Reading mutations at a nanobody interface with ThiS

The target is the thiamine biosynthesis protein ThiS from Thermodesulfobacteriota. Its binding site combines strands and loops, with hydrophobic side chains lying among charged ones.

Target sequence: MRITVNGQPETTTARTIDQLIFGKGLIPERLVVEHNRVVVPQAQWPDSQLQEDDVLELLSFVGGG

Starting nanobody (VHH) sequence: EVQLVESGGRLVRTGGSLRLSCAASGDISRIRISGWFRQAPGKEREVVAEINLIYDTTWHADFVKGRFTISRDNAKNTVYLQMNSLKPEDTAVYYCAALVLRPDGSKVVHWGQGTQVTVSS

Predicted starting complex, target first:
């Protein structure tokens, strides 16, 4: 499916936010995730389904942007 | 605009303790993550600790784990760094930083002026 992460288009096989974060090797404690402009708590990442053309902001001091 | 003011840096002896403060003011409602960084002479700035202000979780770099603790006081809009068991290699300028998500979706990092910590033998 096609999504946008930090303003950059990418293709992913992840179905959930948790799978996307784990697949990228990111440290959850250092990250705030916004899914379509809504902050998503870490506890909800496994249940947060990704859809075609979703927009994600992965906010951290390192990377992102 | 977000403004950050560090305080508490001073000269301490090896094995001593020190608490740094970072007071935030201005448009602080959109700060997502705060952190402490340090820069020793001739070295690049490095991350020391982070606190997620949304999830209230913390992260500490391995070289300070067990010695330094980041925390916050929401009523005072202040983030702290408690430093214990200080070593000469901890000597650096310590900077407070805040990651802000602007309404247009862009992110910006605001930095304080820095506070000097010197650890003597």
């Amino acid at each position: 499916m096609r999504i946008t992460v930090n303003g950059q288009p990418e293709t992913t096989t992840a179905r959930t936010i948790d799978q996307l974060i784990f697949g990228k090797g990111l440290i959850p404690e250092r990250l705030v995730v916004e899914h379509n402009r809504v902050v998503v708590p870490q506890a909800q990442w496994p249940d947060s389904q990704l859809q075609e053309d979703d927009v994600l902001e992965l906010l951290s001091f390192v990377g992102g942007g | 605009e977000v403004q950050l003011v560090e305080s508490g840096g001073r000269l301490v002896r090896t094995g001593g303790s020190l608490r740094l403060s970072c007071a935030a003011s201005g448009d602080i409602s959109r700060i997502r993550i705060s952190g402490w960084f340090r820069q020793a002479p001739g070295k690049e700035r490095e991350v020391v600790a982070e606190i997620n202000l949304i999830y209230d979780t913390t992260w500490h770099a391995d070289f300070v784990k067990g010695r330094f603790t980041i925390s916050r006081d929401n009523a005072k809009n202040t983030v702290y760094l408690q430093m214990n068991s200080l070593k000469p290699e901890d000597t650096a300028v310590y900077y407070c930083a805040a990651l802000v998500l602007r309404p247009d979706g862009s992110k910006v990092v605001h930095w304080g002026q820095g506070t000097q910590v010197t650890v003597s033998s």

All structures and binding outcomes here are computed predictions, not laboratory measurements. Residues are numbered sequentially along each chain, without an antibody numbering scheme.

The site includes the target's strand residues Val32, Glu34, Glu57 and Leu59, and loop residues such as Glu29, Arg30, Leu31, Val39, Pro41, Ser60 and Phe61. Each round mutates the current lead, meaning the best nanobody so far, beginning with the starting sequence.

Round 1. What does arginine in place of Ile33, in CDR1, do?

Result: The variant ranks about the same, and the lead is unchanged. Isoleucine rests against target Leu31, Val32 and Phe61. Arginine keeps the latter two and hydrogen bonds to the backbone of target Glu29 and Arg30. Elsewhere, contacts are both made and broken, so gains and losses may cancel.

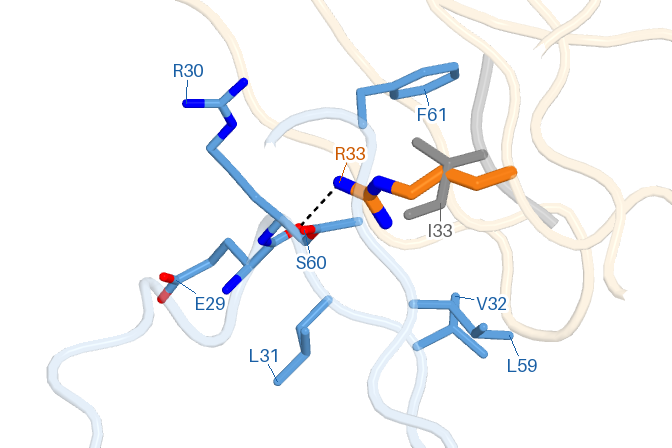
Arginine (orange) in place of Ile33 (gray), with target residues in blue, including Glu29, Arg30, Val32 and Phe61. In every panel, a dashed line is a polar contact in that particular model; the text follows the consensus of the predictions, so the two can differ.

Round 2. How does asparagine in place of Leu101, in CDR3, fare?

Result: Predicted binding is essentially unchanged, so Leu101 stays. Leucine touches target Glu34 and Leu59, while asparagine hydrogen bonds to Glu34 and still meets Leu59. The new bond may only repay the cost of taking polar groups out of water.

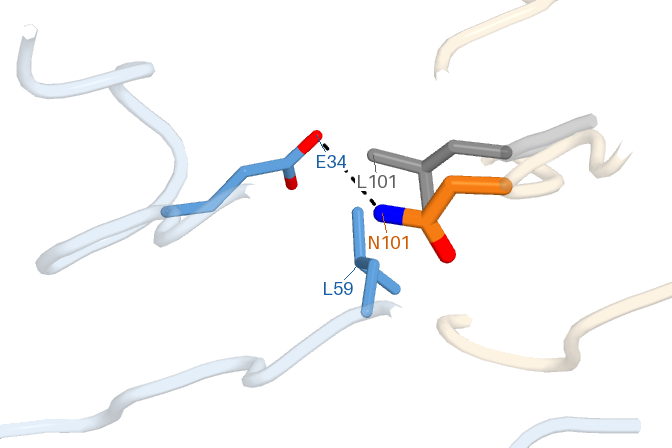
Asparagine in place of Leu101, with target Glu34 and Leu59.

Round 3. What follows from valine in place of Arg32, in CDR1?

Result: This design is predicted to bind more tightly and becomes the current lead. Arginine lies against target Val32 and forms a salt bridge with target Glu34, whereas valine only grazes that Val32. The contacts do not explain the gain, though they suggest the salt bridge is dispensable.

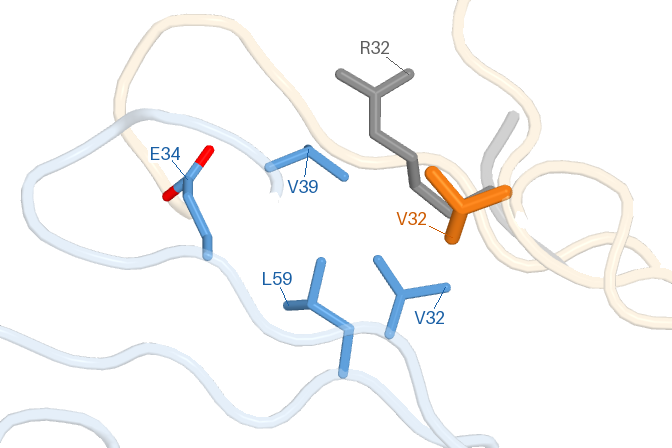
Valine in place of Arg32, with target Val32, Glu34, Val39 and Leu59.

Round 4. What happens when CDR3 takes arginine in place of Leu99 and valine in place of Leu101?

Result: The pair ranks lower and is dropped. Leu99 contacts target Leu59, Ser60 and Phe61. Arginine adds a hydrogen bond to the Ser60 backbone but leaves Leu59, which the shorter Val101 also scarcely reaches. Uncovering that hydrophobic side chain may outweigh new polar contacts, including a salt bridge from binder Lys107 to target Glu57. Neither mutation can be blamed alone.

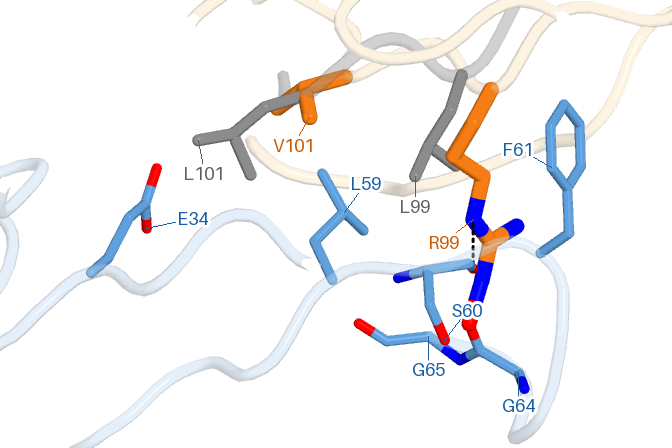
Arginine in place of Leu99 and valine in place of Leu101, with target Glu34, Leu59, Ser60 and Phe61.

Round 5. Does arginine in place of Lys107, in CDR3, change the ranking?

Result: It ranks about level with the current lead, which keeps lysine. Lys107 only skims the target in this model. Arginine forms a salt bridge with target Glu57, hydrogen bonds to target Asn6 and the Leu58 backbone, and lies along Leu59. These additions bring no evident benefit, perhaps because immobilizing a flexible, well hydrated side chain has a price.

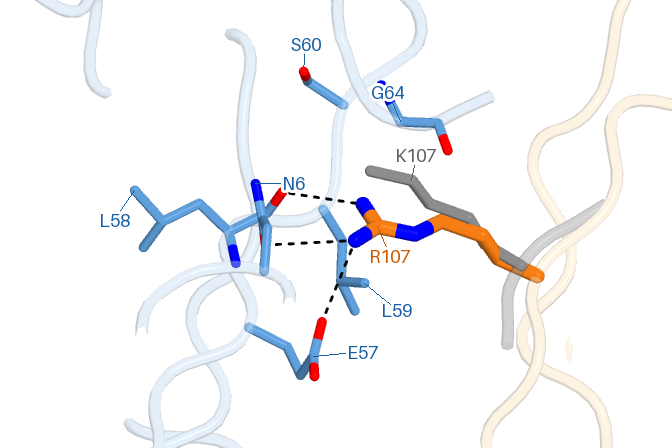
Arginine in place of Lys107, with target Asn6, Glu57, Leu58 and Leu59.

Round 6. What comes of glutamate in place of Trp59, in CDR2, together with serine in place of Pro103, in CDR3?

Result: The design ranks far lower, and neither mutation is kept. In the lead, Trp59 leans on target Arg30, and the Pro103 backbone hydrogen bonds to target Arg37. The variant cannot be placed reliably on the target, so its contacts are unknown. Losing the broad indole ring, loosening CDR3, or both could be responsible.

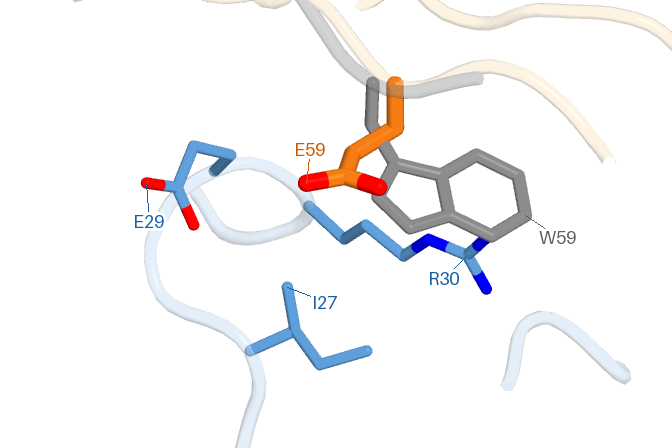
Glutamate in place of Trp59, with target Ile27, Glu29 and Arg30.

Round 7. What is the effect of leucine in place of Ala97, in CDR3?

Result: The nanobody is predicted to bind more weakly, so alanine remains. Both residues contact target Phe61, leaving no obvious explanation. Since binder Phe37, Leu99 and Val109 also surround that ring, a larger side chain may crowd it.

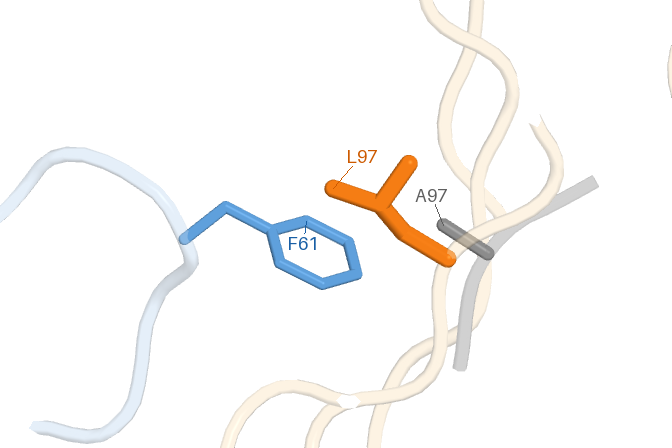
Leucine in place of Ala97, with target Phe61.

Round 8. How does the design respond to leucine in place of Asn52, in CDR2?

Result: It ranks higher, and Leu52 joins Val32 in the current lead. Asparagine's hydrogen bond to the target Leu31 backbone gives way to contact along target Glu29, Arg30, Leu31 and Val32. Binder Ile54 also reaches target Val39 and binder Trp59 reaches target Glu29, although binder Ile33 leaves Leu31. A broad nonpolar fit seems to suit this stretch better than the hydrogen bond.

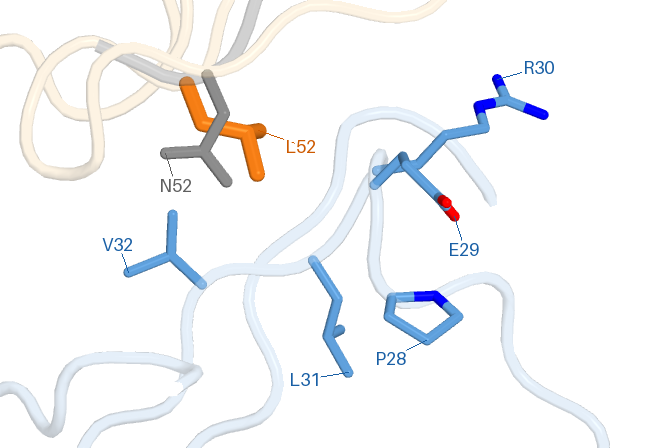
Leucine in place of Asn52, with target Pro28 through Val32.

Round 9. Where does a design rank with isoleucine in place of Tyr55 and glutamine in place of Trp59, both in CDR2?

Result: It ranks far lower, and the lead stands. Tyr55 covers target Val32, Val39, Val40 and Pro41 and hydrogen bonds to the target backbone, while Trp59 covers target Glu29 and Arg30. No dependable binding arrangement emerges for the variant. Lost aromatic surface is a plausible cause, but this round cannot separate the mutations.

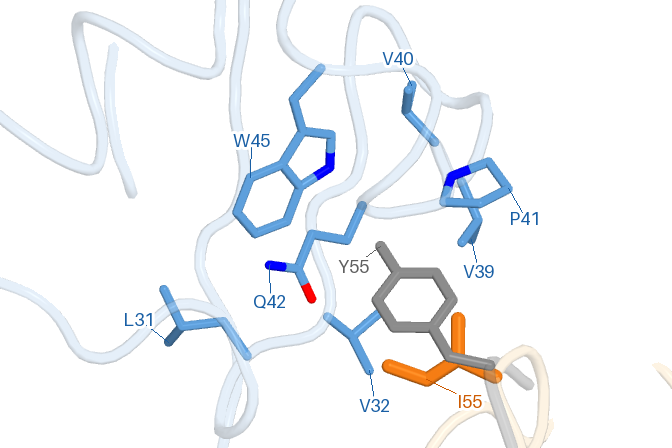
Isoleucine in place of Tyr55, with target Val32, Val39, Val40 and Pro41.

Round 10. What about serine in place of Trp59, with no other mutation?

Result: Predicted binding is worse, and tryptophan is retained. Serine hardly reaches target Glu29 and Arg30, and binder Leu52 also loses Glu29. Those charged residues have nonpolar stems, which a flat ring can probably cover better than a small hydroxyl side chain can.

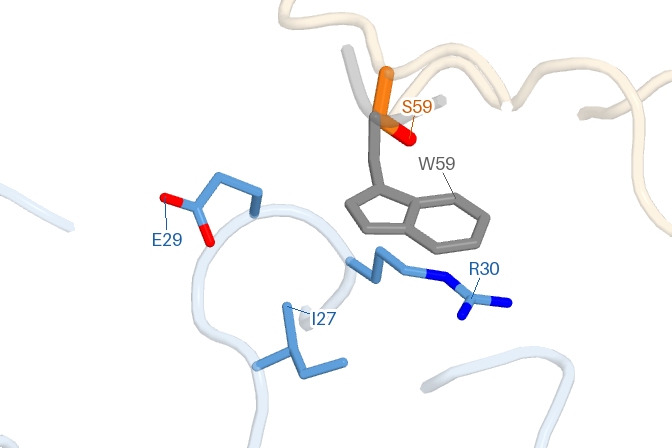
Serine in place of Trp59, with target Ile27, Glu29 and Arg30.

Round 11. What does tyrosine in place of Glu50, in CDR2, bring?

Result: The variant is predicted to bind far more weakly and is set aside. Glutamate touches target Arg30 and Phe61 and forms a salt bridge with the arginine. Tyrosine keeps Phe61 and reaches target Val62 but abandons Arg30, while binder Leu52 and Trp59 lose target Glu29. Both the missing charge and the added bulk may unsettle the hold on this loop.

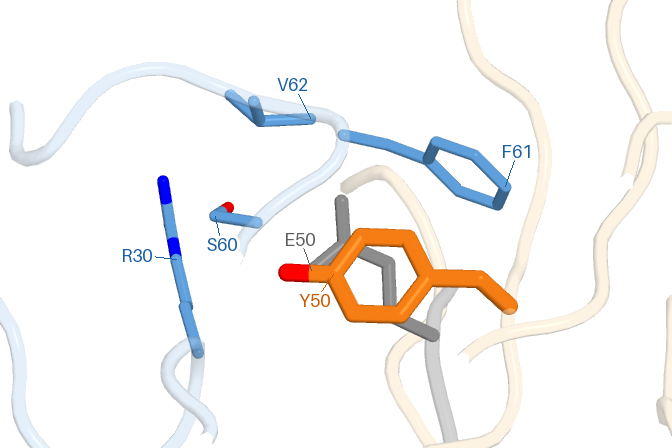
Tyrosine in place of Glu50, with target Arg30, Phe61 and Val62.

Round 12. How do glutamate in place of Leu52, in CDR2, and tyrosine in place of Lys107, in CDR3, fare together?

Result: They rank lower, so neither carries forward. Tyr107 keeps target Leu59 and adds target Gly64 and Gly65. Of leucine's partners, Glu52 retains only target Val32, and binder Tyr55 loses part of its contact. An acid near target Glu29 may be unwelcome, although its effect is not isolated.

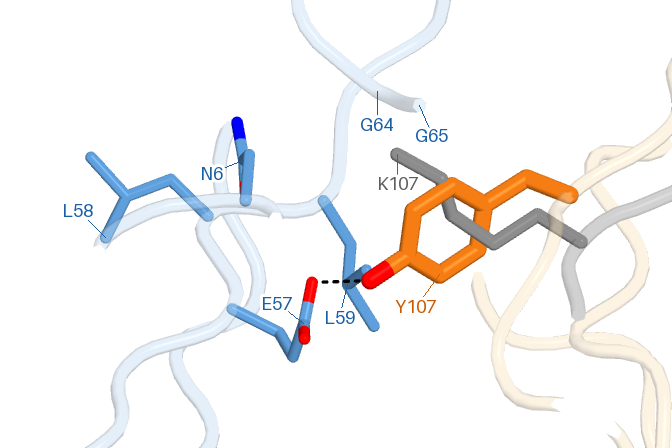
Tyrosine in place of Lys107, with target Leu59, Gly64 and Gly65.

Round 13. What happens with lysine in place of Tyr55 and histidine in place of Trp59, in CDR2?

Result: This combination is predicted to bind far worse and is discarded. Lysine gives up tyrosine's hydrophobic patch and merely brushes target Gln42. Histidine touches and hydrogen bonds to target Arg30 but loses Glu29, and binder Glu50 sits less closely against Arg30. Reduced coverage at either mutated position could account for the drop.

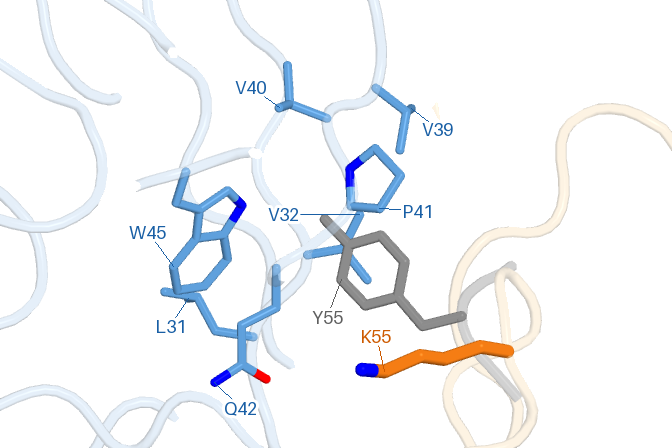
Lysine in place of Tyr55, with target Val32, Val39, Pro41 and Gln42.

Round 14. What happens with phenylalanine in place of Tyr55, in CDR2, and phenylalanine in place of Leu99, in CDR3?

Result: The design is predicted to bind better, and both mutations enter the current lead. Phe55 keeps target Val39 and Pro41 but loses tyrosine's other contacts, including hydrogen bonds to the backbone of target Val33 and Val40. Phe99 meets target Leu59, Ser60 and Phe61, just as leucine does, and binder Ile33 loses target Val32. The contacts alone do not explain the gain. An aromatic ring may fit better beside Phe61, but neither mutation can be credited separately.

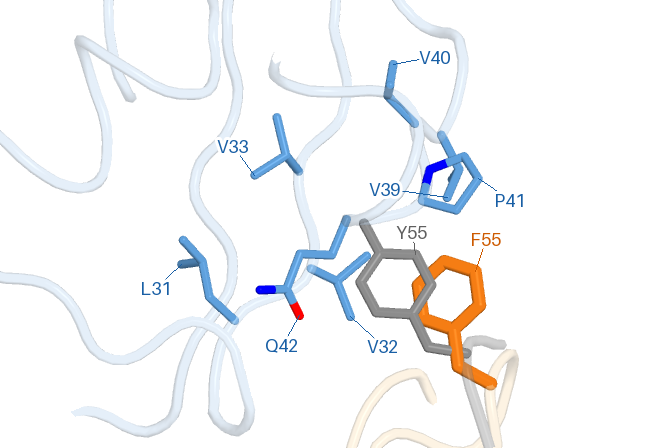
Phenylalanine in place of Tyr55, with target Val32, Val33, Val39, Val40 and Pro41.

Round 15. How does serine in place of Thr57, in CDR2, compare?

Result: It ranks lower, and threonine stays. Threonine sits against target Glu29, with which serine makes only glancing contact. Both carry a hydroxyl, so threonine's extra methyl group probably supplies the useful fit.

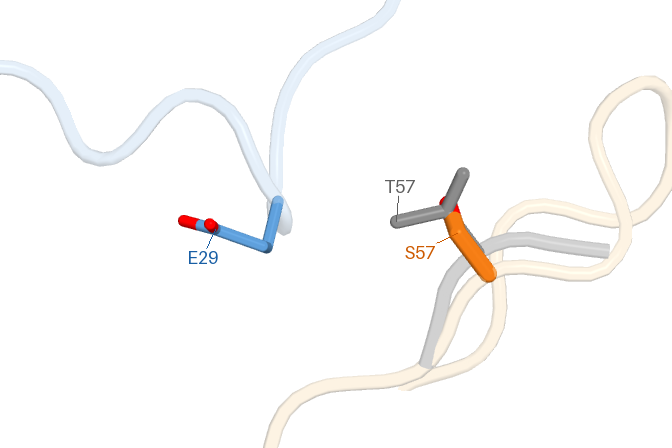
Serine in place of Thr57, with target Glu29.

Round 16. What is the effect of asparagine in place of Ile33, in CDR1?

Result: The variant ranks far lower and is not kept. Isoleucine now contacts target Ser60 and Phe61, and with asparagine the modelled complex is too uncertain to read. Arginine is tolerated here in round 1, on an earlier lead, so the position may need enough hydrocarbon to reach Phe61. Arginine's long stem offers that, while a short amide offers little.

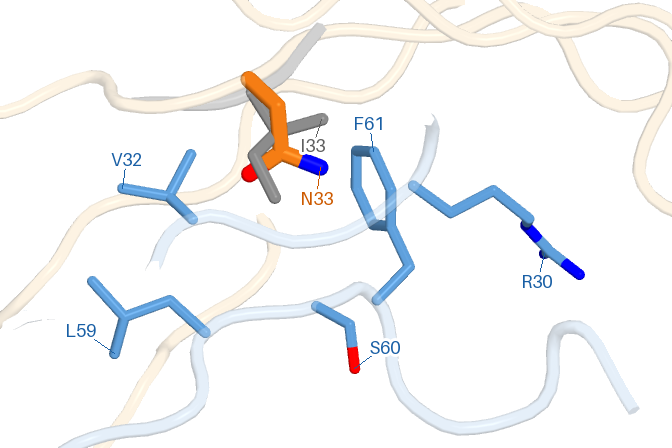
Asparagine in place of Ile33, overlaid on the earlier design's pose, with target Leu59, Ser60 and Phe61.

Round 17. What follows from glutamine in place of Glu50, in CDR2?

Result: Binding is predicted to be weaker, so Glu50 remains. Glutamine still touches target Arg30 and Phe61, but hydrogen bonds to Arg30 and its backbone replace the salt bridge. Because the shape hardly changes, this points to the charge itself. Tyrosine's larger penalty may reflect losing shape as well.

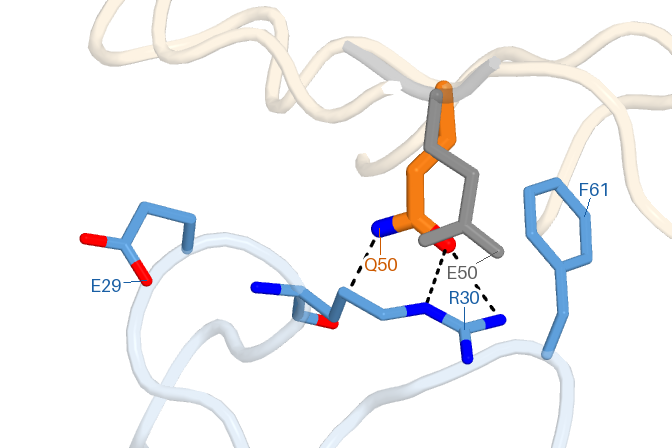
Glutamine in place of Glu50, with target Glu29, Arg30 and Phe61.

Round 18. How does glutamine in place of Trp59, in CDR2, fare by itself?

Result: It ranks far lower, leaving the lead unchanged. The ring covering target Glu29 and Arg30 is gone, and no trustworthy placement is found. This mutation could therefore be enough to explain round 9, though the lead differs. The contacts do not show why glutamine costs more than serine.

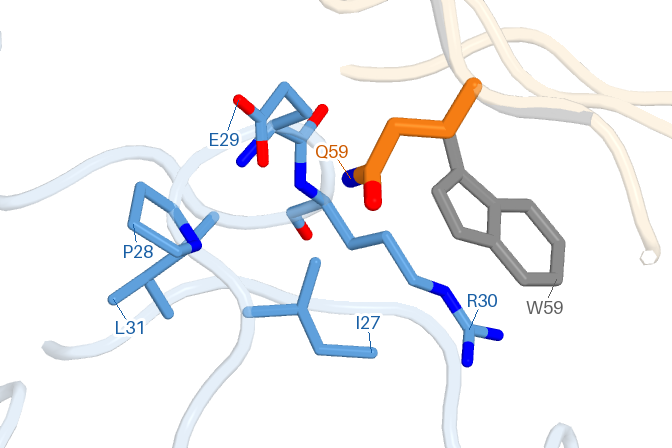
Glutamine in place of Trp59, overlaid on the earlier design's pose, with target Ile27 through Leu31.

The best design overall comes from round 14. It carries valine in place of Arg32, leucine in place of Asn52, and phenylalanine in place of both Tyr55 and Leu99. It ranks far higher than the starting nanobody, and its interface is predicted with moderate confidence.

Final sequence: EVQLVESGGRLVRTGGSLRLSCAASGDISRIVISGWFRQAPGKEREVVAEILLIFDTTWHADFVKGRFTISRDNAKNTVYLQMNSLKPEDTAVYYCAAFVLRPDGSKVVHWGQGTQVTVSS

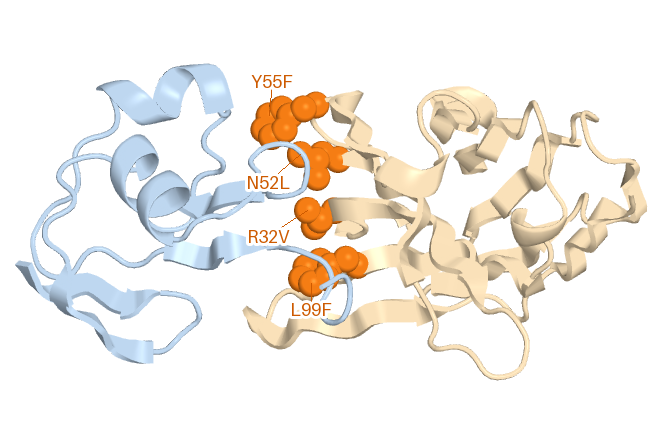
The whole final complex, with the target pale blue, the binder pale orange and the side chains that differ from the start as orange spheres.

The predictions favor a binder that surrounds target Phe61 and neighboring Leu59 with hydrophobic side chains. Binder Ile33, Phe37, Ala97, Phe99 and Val109 do this work, with small alanine preferred to leucine at 97. Phe55, against target Val39 and Pro41, is favored together with Phe99, and valine is preferred to arginine at binder position 32.

Along target Glu29 to Val32, the predictions favor a negative charge at binder position 50 to pair with target Arg30, flanked by leucine at 52, threonine at 57 and tryptophan at 59. They argue against removing that charge, trading Trp59 for a smaller polar residue, or putting a short polar side chain at binder position 33. Extra polar contacts from binder positions 33, 101 and 107 bring no clear predicted gain, so well fitted nonpolar surface around the Glu50 salt bridge appears to be the better guide.